Side-chain recognition between a minibinder and a glutathione transferase

The starting design is a helical minibinder of 74 residues that lays its first two helices across a largely hydrophobic surface of a glutathione transferase from Strongyloidea. All structures and outcomes described here are computed predictions, and none has been checked by measurement.

Target sequence: MQDKLFKEVFLPARDKFFGFMTKFLKESKSGYLVGDSLTFADLYLAETSAEFAKDFPSTYDGFPEVKAHAEKIRSIPALKKWIETRPVTKF

Starting binder sequence: SREMEELVRAMYRIAKKYGKPFLKALLQYMYFLLSPEDYERLVELMREVAKEYGDKELYSIFEEAAEEVEAEAN

A model of the two together, with the target as the first chain:
């Protein structure tokens, strides 16, 4: 039953969200979501999409700009170490 | 949290460009990723930030999107 909700509701929503993010990233001159500097929004998008891609290899299909953004953010040396050692972030 | 406020403000900047369809897609994405408790905290934070901006249209489309997402999940 959760597979049906996942397939019929979440996956289309993820694709719509990534579609909007693709349009936004194509227009971004800096490659960041807000202005020309790294913010938590970049970290959140990059980490959540990459975690999803581990379980679902097709996650970035059709969304190369979202993939490239995640690779850029996750490759930042200071953040790469933090990402590898950080606890699960809670609200 | 300060990080989540930063995320919310970034998302509203994007929402000013793409409107309710973006907010609904965002909330559906978050509904899956977050615990029910954390999702409720996110919605409340988004509500607070929208009120801070004083943008009645942004607040209205956010509330509509949130109601639709929660109705579809139930």
């Amino acid at each position: 039953m959760q597979d049906k909700l996942f397939k019929e509701v979440f996956l289309p929503a993820r694709d719509k969200f990534f579609g909007f993010m693709t349009k936004f990233l194509k227009e971004s001159k800096s490659g960041y979501l807000v202005g020309d500097s790294l913010t938590f929004a970049d970290l959140y998008l990059a980490e959540t999409s990459a975690e999803f891609a581990k379980d679902f290899p097709s996650t970035y299909d059709g969304f190369p700009e979202v993939k490239a953004h995640a690779e850029k953010i996750r490759s930042i040396p200071a953040l790469k170490k933090w990402i590898e050692t950080r606890p699960v972030t809670k609200f | 949290s300060r990080e989540m406020e930063e995320l919310v403000r970034a998302m509203y900047r994007i929402a000013k460009k793409y409107g309710k369809p973006f907010l609904k897609a965002l909330l559906q994405y978050m509904y899956f990723l977050l615990s029910p408790e954390d999702y409720e905290r996110l919605v409340e934070l988004m509500r607070e930030v929208a009120k801070e901006y004083g943008d009645k249209e942004l607040y209205s489309i956010f509330e509509e999107a949130a109601e639709e997402v929660e109705a579809e999940a139930n």

On the binder's first helix, Leu7 rests against target Ala41 and Tyr44, and Ile14 against target Met21 and Phe24. From the second helix, binder Phe22, Ala25, Leu26 and Tyr29 gather around target Phe17, while binder Phe32 meets a neighboring aromatic cluster. The third helix covers the target's terminal Phe91. Every mutation is made in the binder, and each variant is compared with the parent sequence, meaning the best design up to that point.

With Glu6Lys and Phe32Glu, computed binding goes down sharply and the binder adopts a different pose. Binder Glu6 loses its hydrogen bond to the backbone of target Phe40, and the lysine lies against target Asp55 and Phe56. Position 32 trades target Phe6, Phe10 and Phe52 for a salt bridge to target Lys90. A charge probably suits that aromatic cluster badly, although the two mutations are not separated.

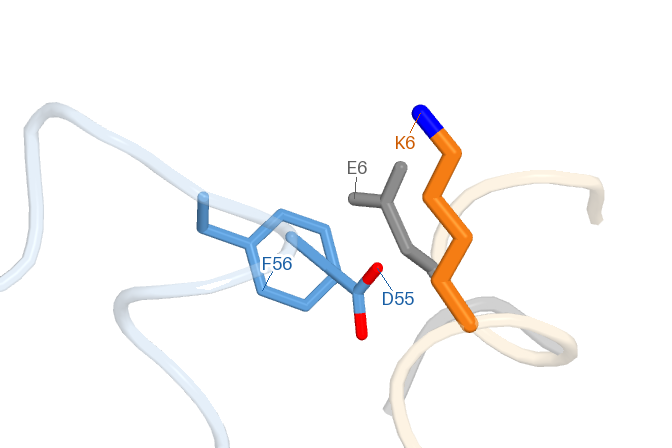
Glu6Lys near target Asp55 and Phe56, with the earlier binder overlaid on the new pose, the old side chain gray, the new one orange and target residues blue. In every panel, a dashed line is a polar contact in that particular model; the text goes by what most predictions agree on, which may be fewer bonds.

Arg41Gln is predicted to be tolerated, with essentially no change. The arginine leans on target Phe91, whereas the glutamine finds no lasting partner, so this contact appears dispensable. The parent sequence is retained.

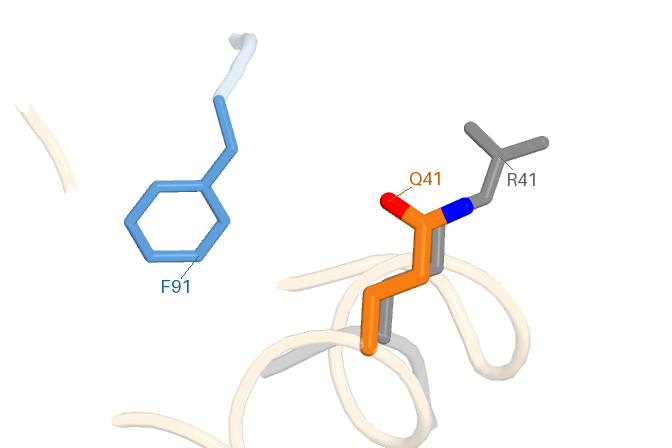
Arg41Gln beside target Phe91.

Tyr29Phe gives a poorer predicted binder. The ring still lies among target Phe10, Arg14, Phe17 and Phe18, but without its hydroxyl it cannot hydrogen-bond to target Thr48. Contacts elsewhere also lapse, including that of binder Phe22 with target Met21, suggesting that the hydroxyl helps seat this particular parent.

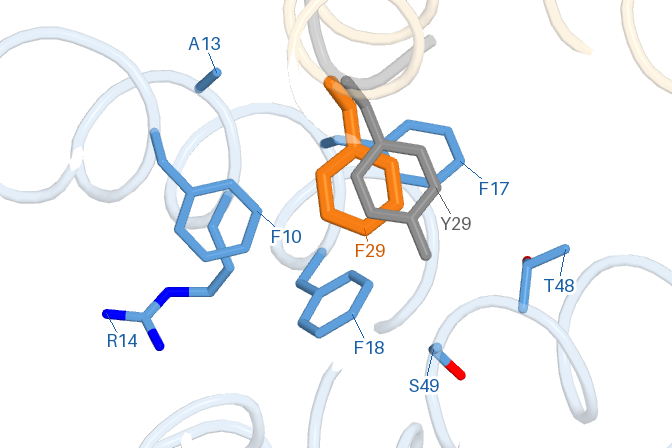
Tyr29Phe among target Phe10, Arg14, Phe17, Phe18 and Thr48.

Computed binding goes down when Met4His is combined with Lys17Met. The histidine stays against target Phe40 and Phe91 and adds a hydrogen bond to the backbone of target Lys90. The new methionine touches target Phe24 but cannot keep the lysine's salt bridge to target Glu27, and binder Tyr29 loses its bond to target Thr48. These polar losses may outweigh the gains.

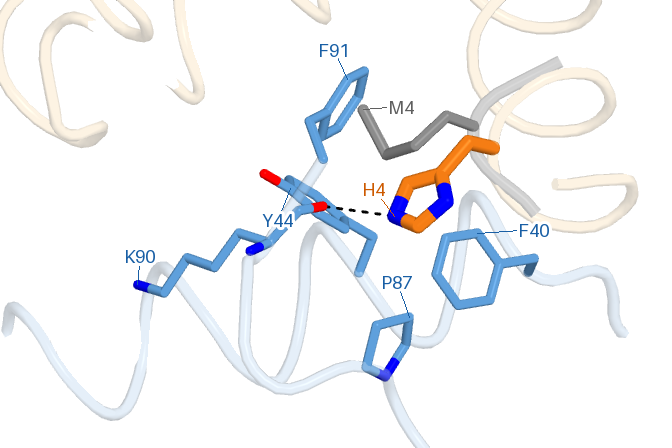
Met4His with target Phe40, Lys90 and Phe91.

The pair Lys17Met and Phe32Lys is predicted to be severely damaging. The binder can no longer be placed reliably, so only the parent's contacts offer clues: the mutations remove both the salt bridge to target Glu27 and the ring that meets target Phe6, Phe10 and Phe52. Charges of either sign at binder position 32 have now accompanied a large loss.

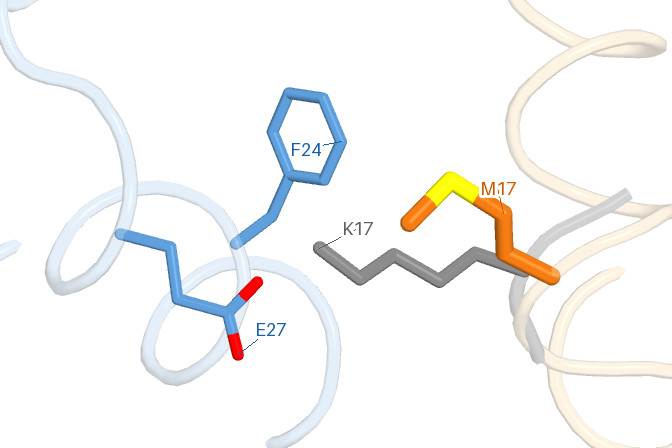
Lys17Met near target Phe24 and Glu27, with the variant overlaid on the parent's pose.

The variant carrying Ala10Val, Ile14Arg, Ala25Gly and Gln28Gly is a poorer predicted binder. The valine rests on target Val34, and the arginine gives up target Met21 while bonding to the backbone of target Leu33. The glycines only graze the target helix bearing Ala13, Lys16 and Phe17. Thinner packing there may contribute, as may the lost polar contacts of binder Glu6 and Lys17.

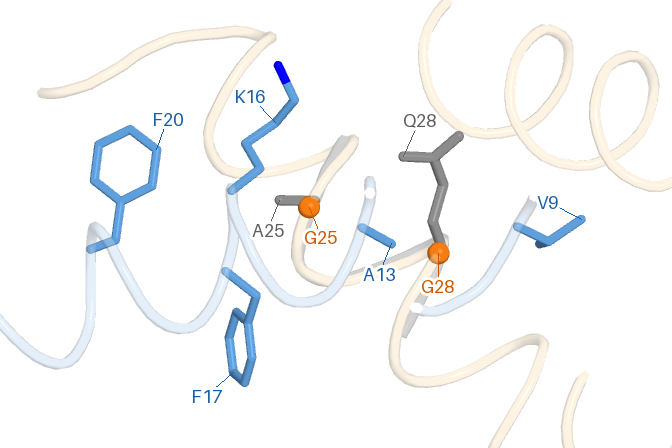
Ala25Gly and Gln28Gly facing target Ala13, Lys16, Phe17 and Phe20.

Ile14Phe on its own sends computed binding far down. The larger side chain keeps target Phe24 and reaches target Leu33 and Val34, but leaves target Met21, while binder Pro21 parts from target Phe20. This parent may be unable to house the ring without an unfavorable shift.

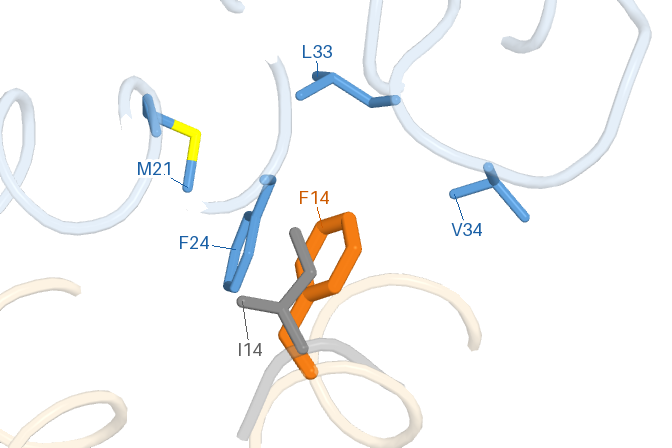
Ile14Phe with target Met21, Phe24, Leu33 and Val34.

Ile14Phe together with Tyr29Arg makes a much poorer predicted binder. No dependable pose emerges. Arginine would bring a charge among target Phe10, Phe17 and Phe18, which is plausibly costly, but Ile14Phe already causes a large loss by itself.

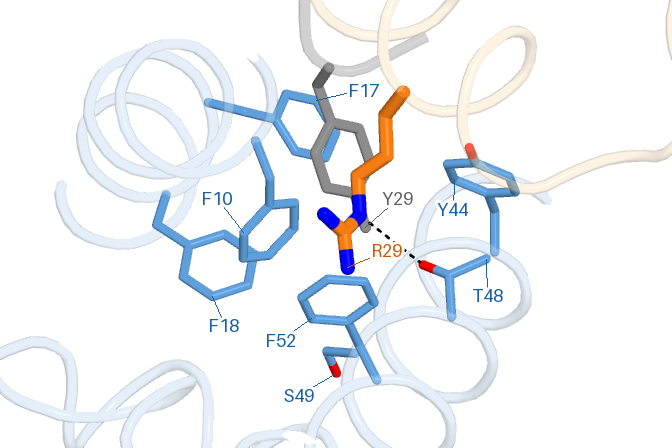
Tyr29Arg with target Phe10, Phe17, Phe18 and Thr48.

Ala25Pro is predicted to be strongly damaging. The alanine touches target Lys16, Phe17 and Phe20, whereas the proline contacts target Ala13 and Lys16. Farther away, binder Glu6 loses its hydrogen bond and binder Lys17 its salt bridge. Proline restricts the backbone and lacks an amide hydrogen, so it may alter how both helices sit in this parent.

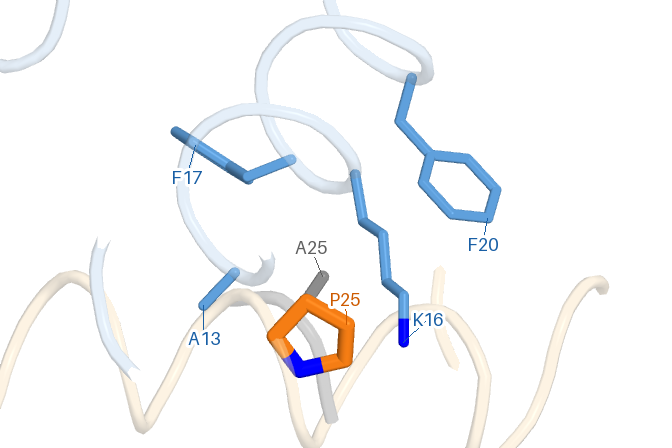
Ala25Pro against target Ala13, Lys16, Phe17 and Phe20.

With Arg41Gln and Ala73Val, computed binding goes up, and the variant becomes the parent sequence. The glutamine here stays against target Phe91, and the valine brushes target Leu5, where the alanine had no stable contact. Binder Gln28 and Glu72 both gain target Val9. Because Arg41Gln alone is neutral, the valine seems to make the difference, perhaps by settling the fourth helix against the target.

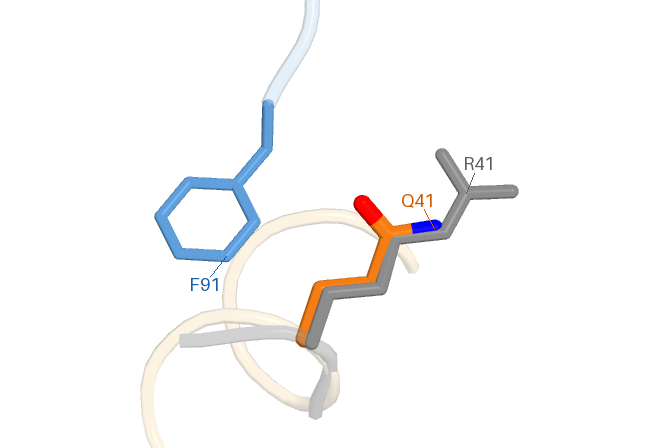
Arg41Gln next to target Phe91.

Leu7Phe is predicted to be advantageous and is carried forward. The leucine's contacts with target Ala41 and Tyr44 give way to ring contacts with target Tyr44 and Leu45, and binder Met11 gains target Met21. The larger aromatic group probably fills this nonpolar patch more fully. Binder Tyr29 also loses its hydrogen bond to target Thr48, so the new parent manages without it.

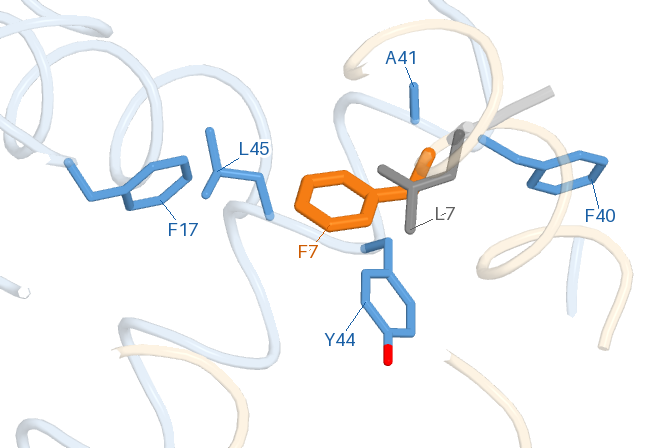
Leu7Phe with target Ala41, Tyr44 and Leu45.

Ile14Phe, made in this parent, leaves computed binding about level and is not adopted. The ring now keeps both target Met21 and Phe24 while adding target Leu33. Retaining the methionine contact may explain why a mutation so costly in the starting design is tolerated here.

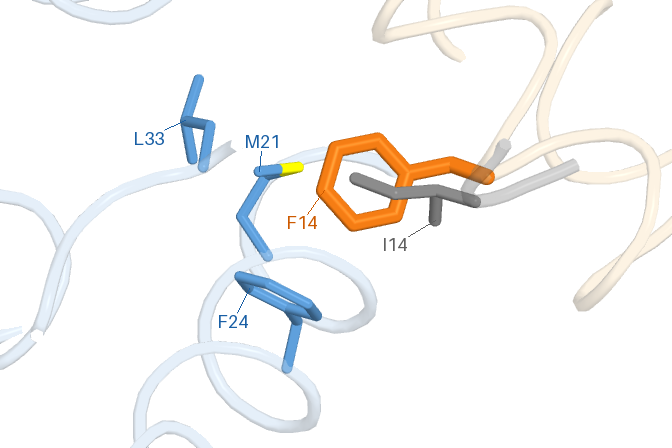
Ile14Phe beside target Met21, Phe24 and Leu33.

Combining Phe22His, Tyr29Phe and Leu33Ile yields a far poorer predicted binder. The more polar histidine holds target Phe17 and Phe20 but loses target Met21. The isoleucine keeps only target Phe52, where the leucine also reaches target Phe10 and Thr48. Binder position 29 retains its partners, so reduced packing at the other two sites is the likelier cause.

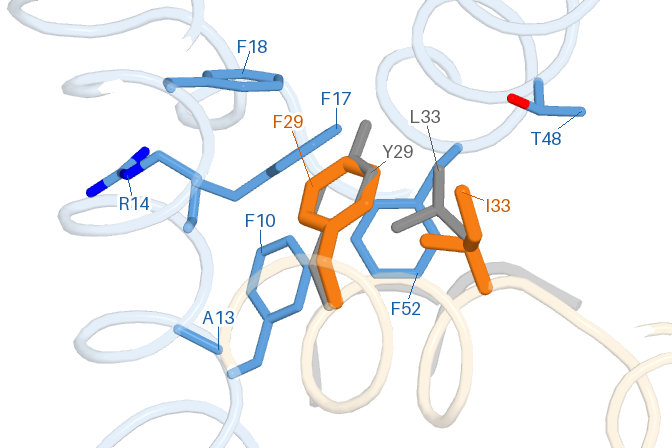
Tyr29Phe and Leu33Ile with target Phe10, Phe17, Thr48 and Phe52.

Ala10Val, Ile14Phe, Ala25Pro and Gln28Gly together make a better predicted binder, and all four enter the parent sequence. The valine presses on target Val34 and Ala41, which alanine only skims, and the phenylalanine lies between target Phe24 and Val34. The proline adds target Ala13 while keeping target Lys16 and Phe17, and the glycine largely withdraws from target Val9 and Ala13.

Two of these mutations are strongly damaging as single changes to the starting design. Perhaps removing the glutamine side chain lets the proline settle closer while the valine extends the nonpolar face, but no one mutation can be given the credit.

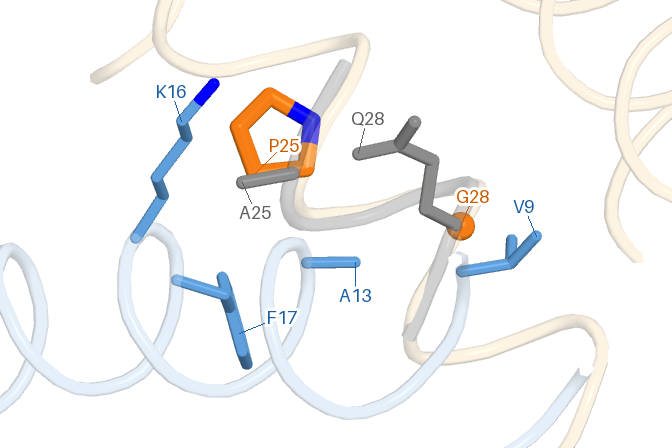
Ala25Pro and Gln28Gly facing target Val9, Ala13, Lys16 and Phe17.

Computed binding goes down steeply with Glu6Phe, Phe22Gly, Leu26Tyr and Asp38Glu. The binder's placement becomes uncertain, so no new contacts can be assigned. Loss of binder Phe22 is a reasonable suspect, since its ring spans target Phe17, Phe20, Met21 and Phe24, and glycine both empties that space and tends to destabilize a helix.

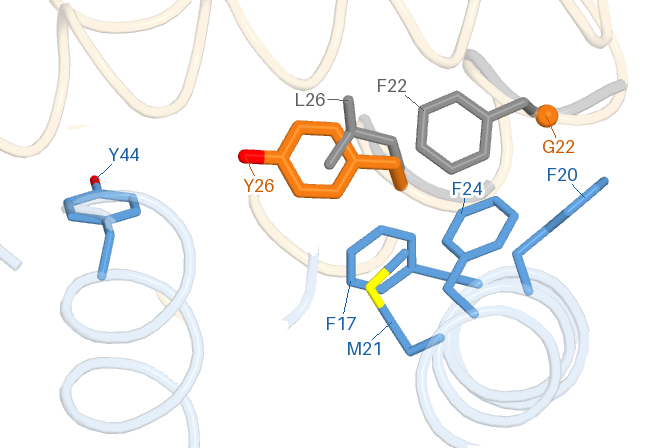
Phe22Gly and Leu26Tyr near target Phe17, Phe20, Met21 and Phe24, with the variant overlaid on the parent's pose.

Tyr12Phe with Tyr29Phe is predicted to be tolerated, without a gain, and the parent stands. Binder position 12 has no persistent target contact in either form, and position 29 keeps target Phe10, Arg14, Phe17 and Phe18. The hydroxyl is presumably expendable now because this parent already lacks the bond to target Thr48.

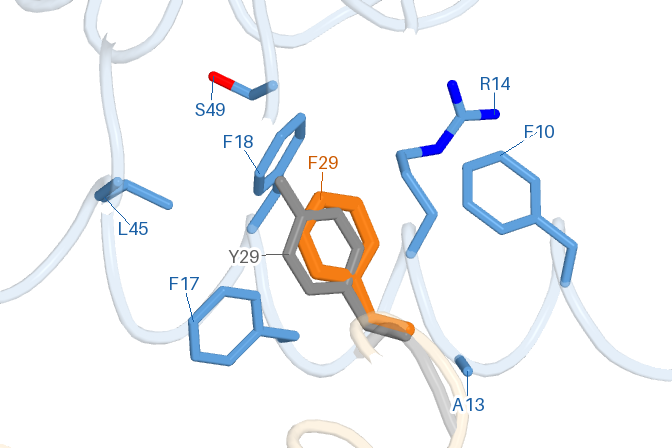
Tyr29Phe surrounded by target Phe10, Arg14, Phe17 and Phe18.

The set Leu26Phe, Tyr29Phe and Glu40Arg is predicted to be advantageous and passes into the parent sequence. Binder Phe26 takes over the leucine's contact with target Phe17, position 29 keeps its neighbors, and position 40 stays clear of the target. Binder Met4 also gains target Phe40 and Phe91. Aromatic packing against target Phe17 is a plausible source of the gain, though an indirect effect of the charge reversal cannot be excluded.

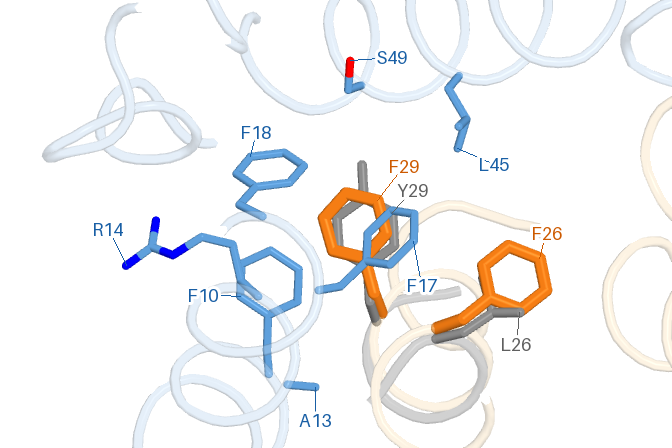
Tyr29Phe and Leu26Phe with target Phe10, Arg14, Phe17 and Phe18.

Phe14Arg, Pro25Ala, Phe29Tyr and Gln41Arg produce a much poorer predicted binder. Binder Arg14 exchanges packing on target Val34 for a hydrogen bond to the backbone of target Leu33. The alanine touches target Phe20 in place of Ala13, the tyrosine regains its bond to target Thr48, and binder Arg41 leaves target Phe91. The new hydrogen bonds apparently fail to offset altered packing and a charge beside target Phe24.

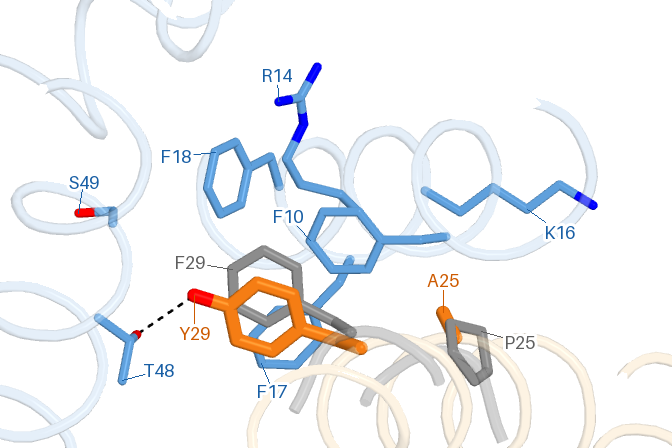
Phe29Tyr and Pro25Ala with target Phe10, Lys16, Phe17 and Thr48.

When Pro25Ile, Phe29Tyr, Met30Gln and Phe32Val are made together, computed binding goes far down. The model settles on no trustworthy arrangement. In the parent, binder Phe32 reaches target Met1, Leu5, Val9, Phe10 and Phe52, a span probably too wide for valine, and binder Met30 offers target Tyr44 a less polar partner than glutamine would. The individual costs remain unresolved.

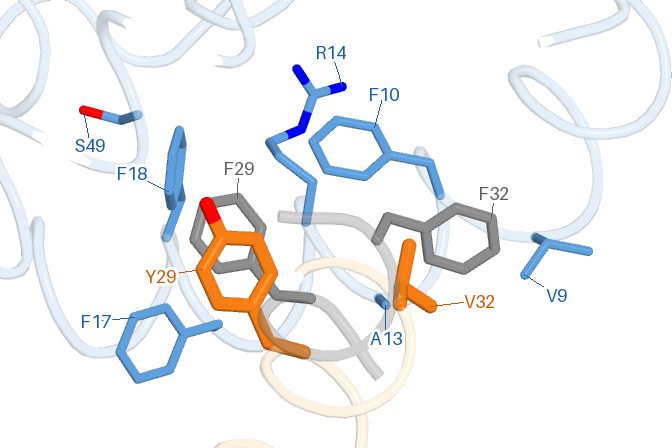
Phe29Tyr and Phe32Val with target Val9, Phe10, Phe17 and Phe18.

The best design overall is the parent formed by adding Leu26Phe, Tyr29Phe and Glu40Arg, which also inherits Leu7Phe, Ala10Val, Ile14Phe, Ala25Pro, Gln28Gly, Arg41Gln and Ala73Val. It is a far better predicted binder than the starting design, and its interface is modelled with confidence.

Final binder sequence: SREMEEFVRVMYRFAKKYGKPFLKPFLGFMYFLLSPEDYRQLVELMREVAKEYGDKELYSIFEEAAEEVEAEVN

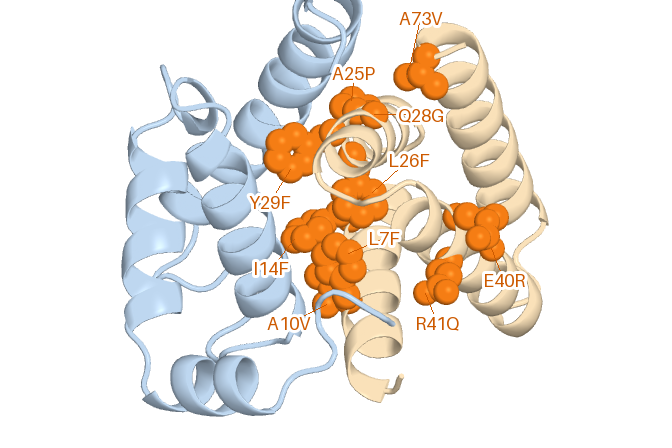
The final complex, with the target pale blue, the binder pale orange and side chains that differ from the start as orange spheres.

The predictions favor a broad nonpolar face, rich in aromatic rings, against this target. On the binder's second helix, Phe22, Phe26 and Phe29 enclose target Phe17, while binder Phe32 and Leu33 cover the region around target Phe52. On the first helix, the favored residues are phenylalanine at 7 against target Tyr44 and Leu45, and valine at 10 against target Val34 and Ala41. Phenylalanine at 14, proline at 25 and glycine at 28 are favored only as a group with that valine, in a parent already carrying Phe7. At the edge, valine at binder position 73 appears useful, and position 41 accepts either arginine or glutamine.

The predictions disfavor variants that put a charge at binder position 14, 29 or 32, or a smaller or more polar side chain at 22 or 32, although each such change is seen only alongside others. Hydrogen bonds and salt bridges appear to matter in some parents and not in others, and the predictions give no support to gaining one at the expense of hydrophobic packing.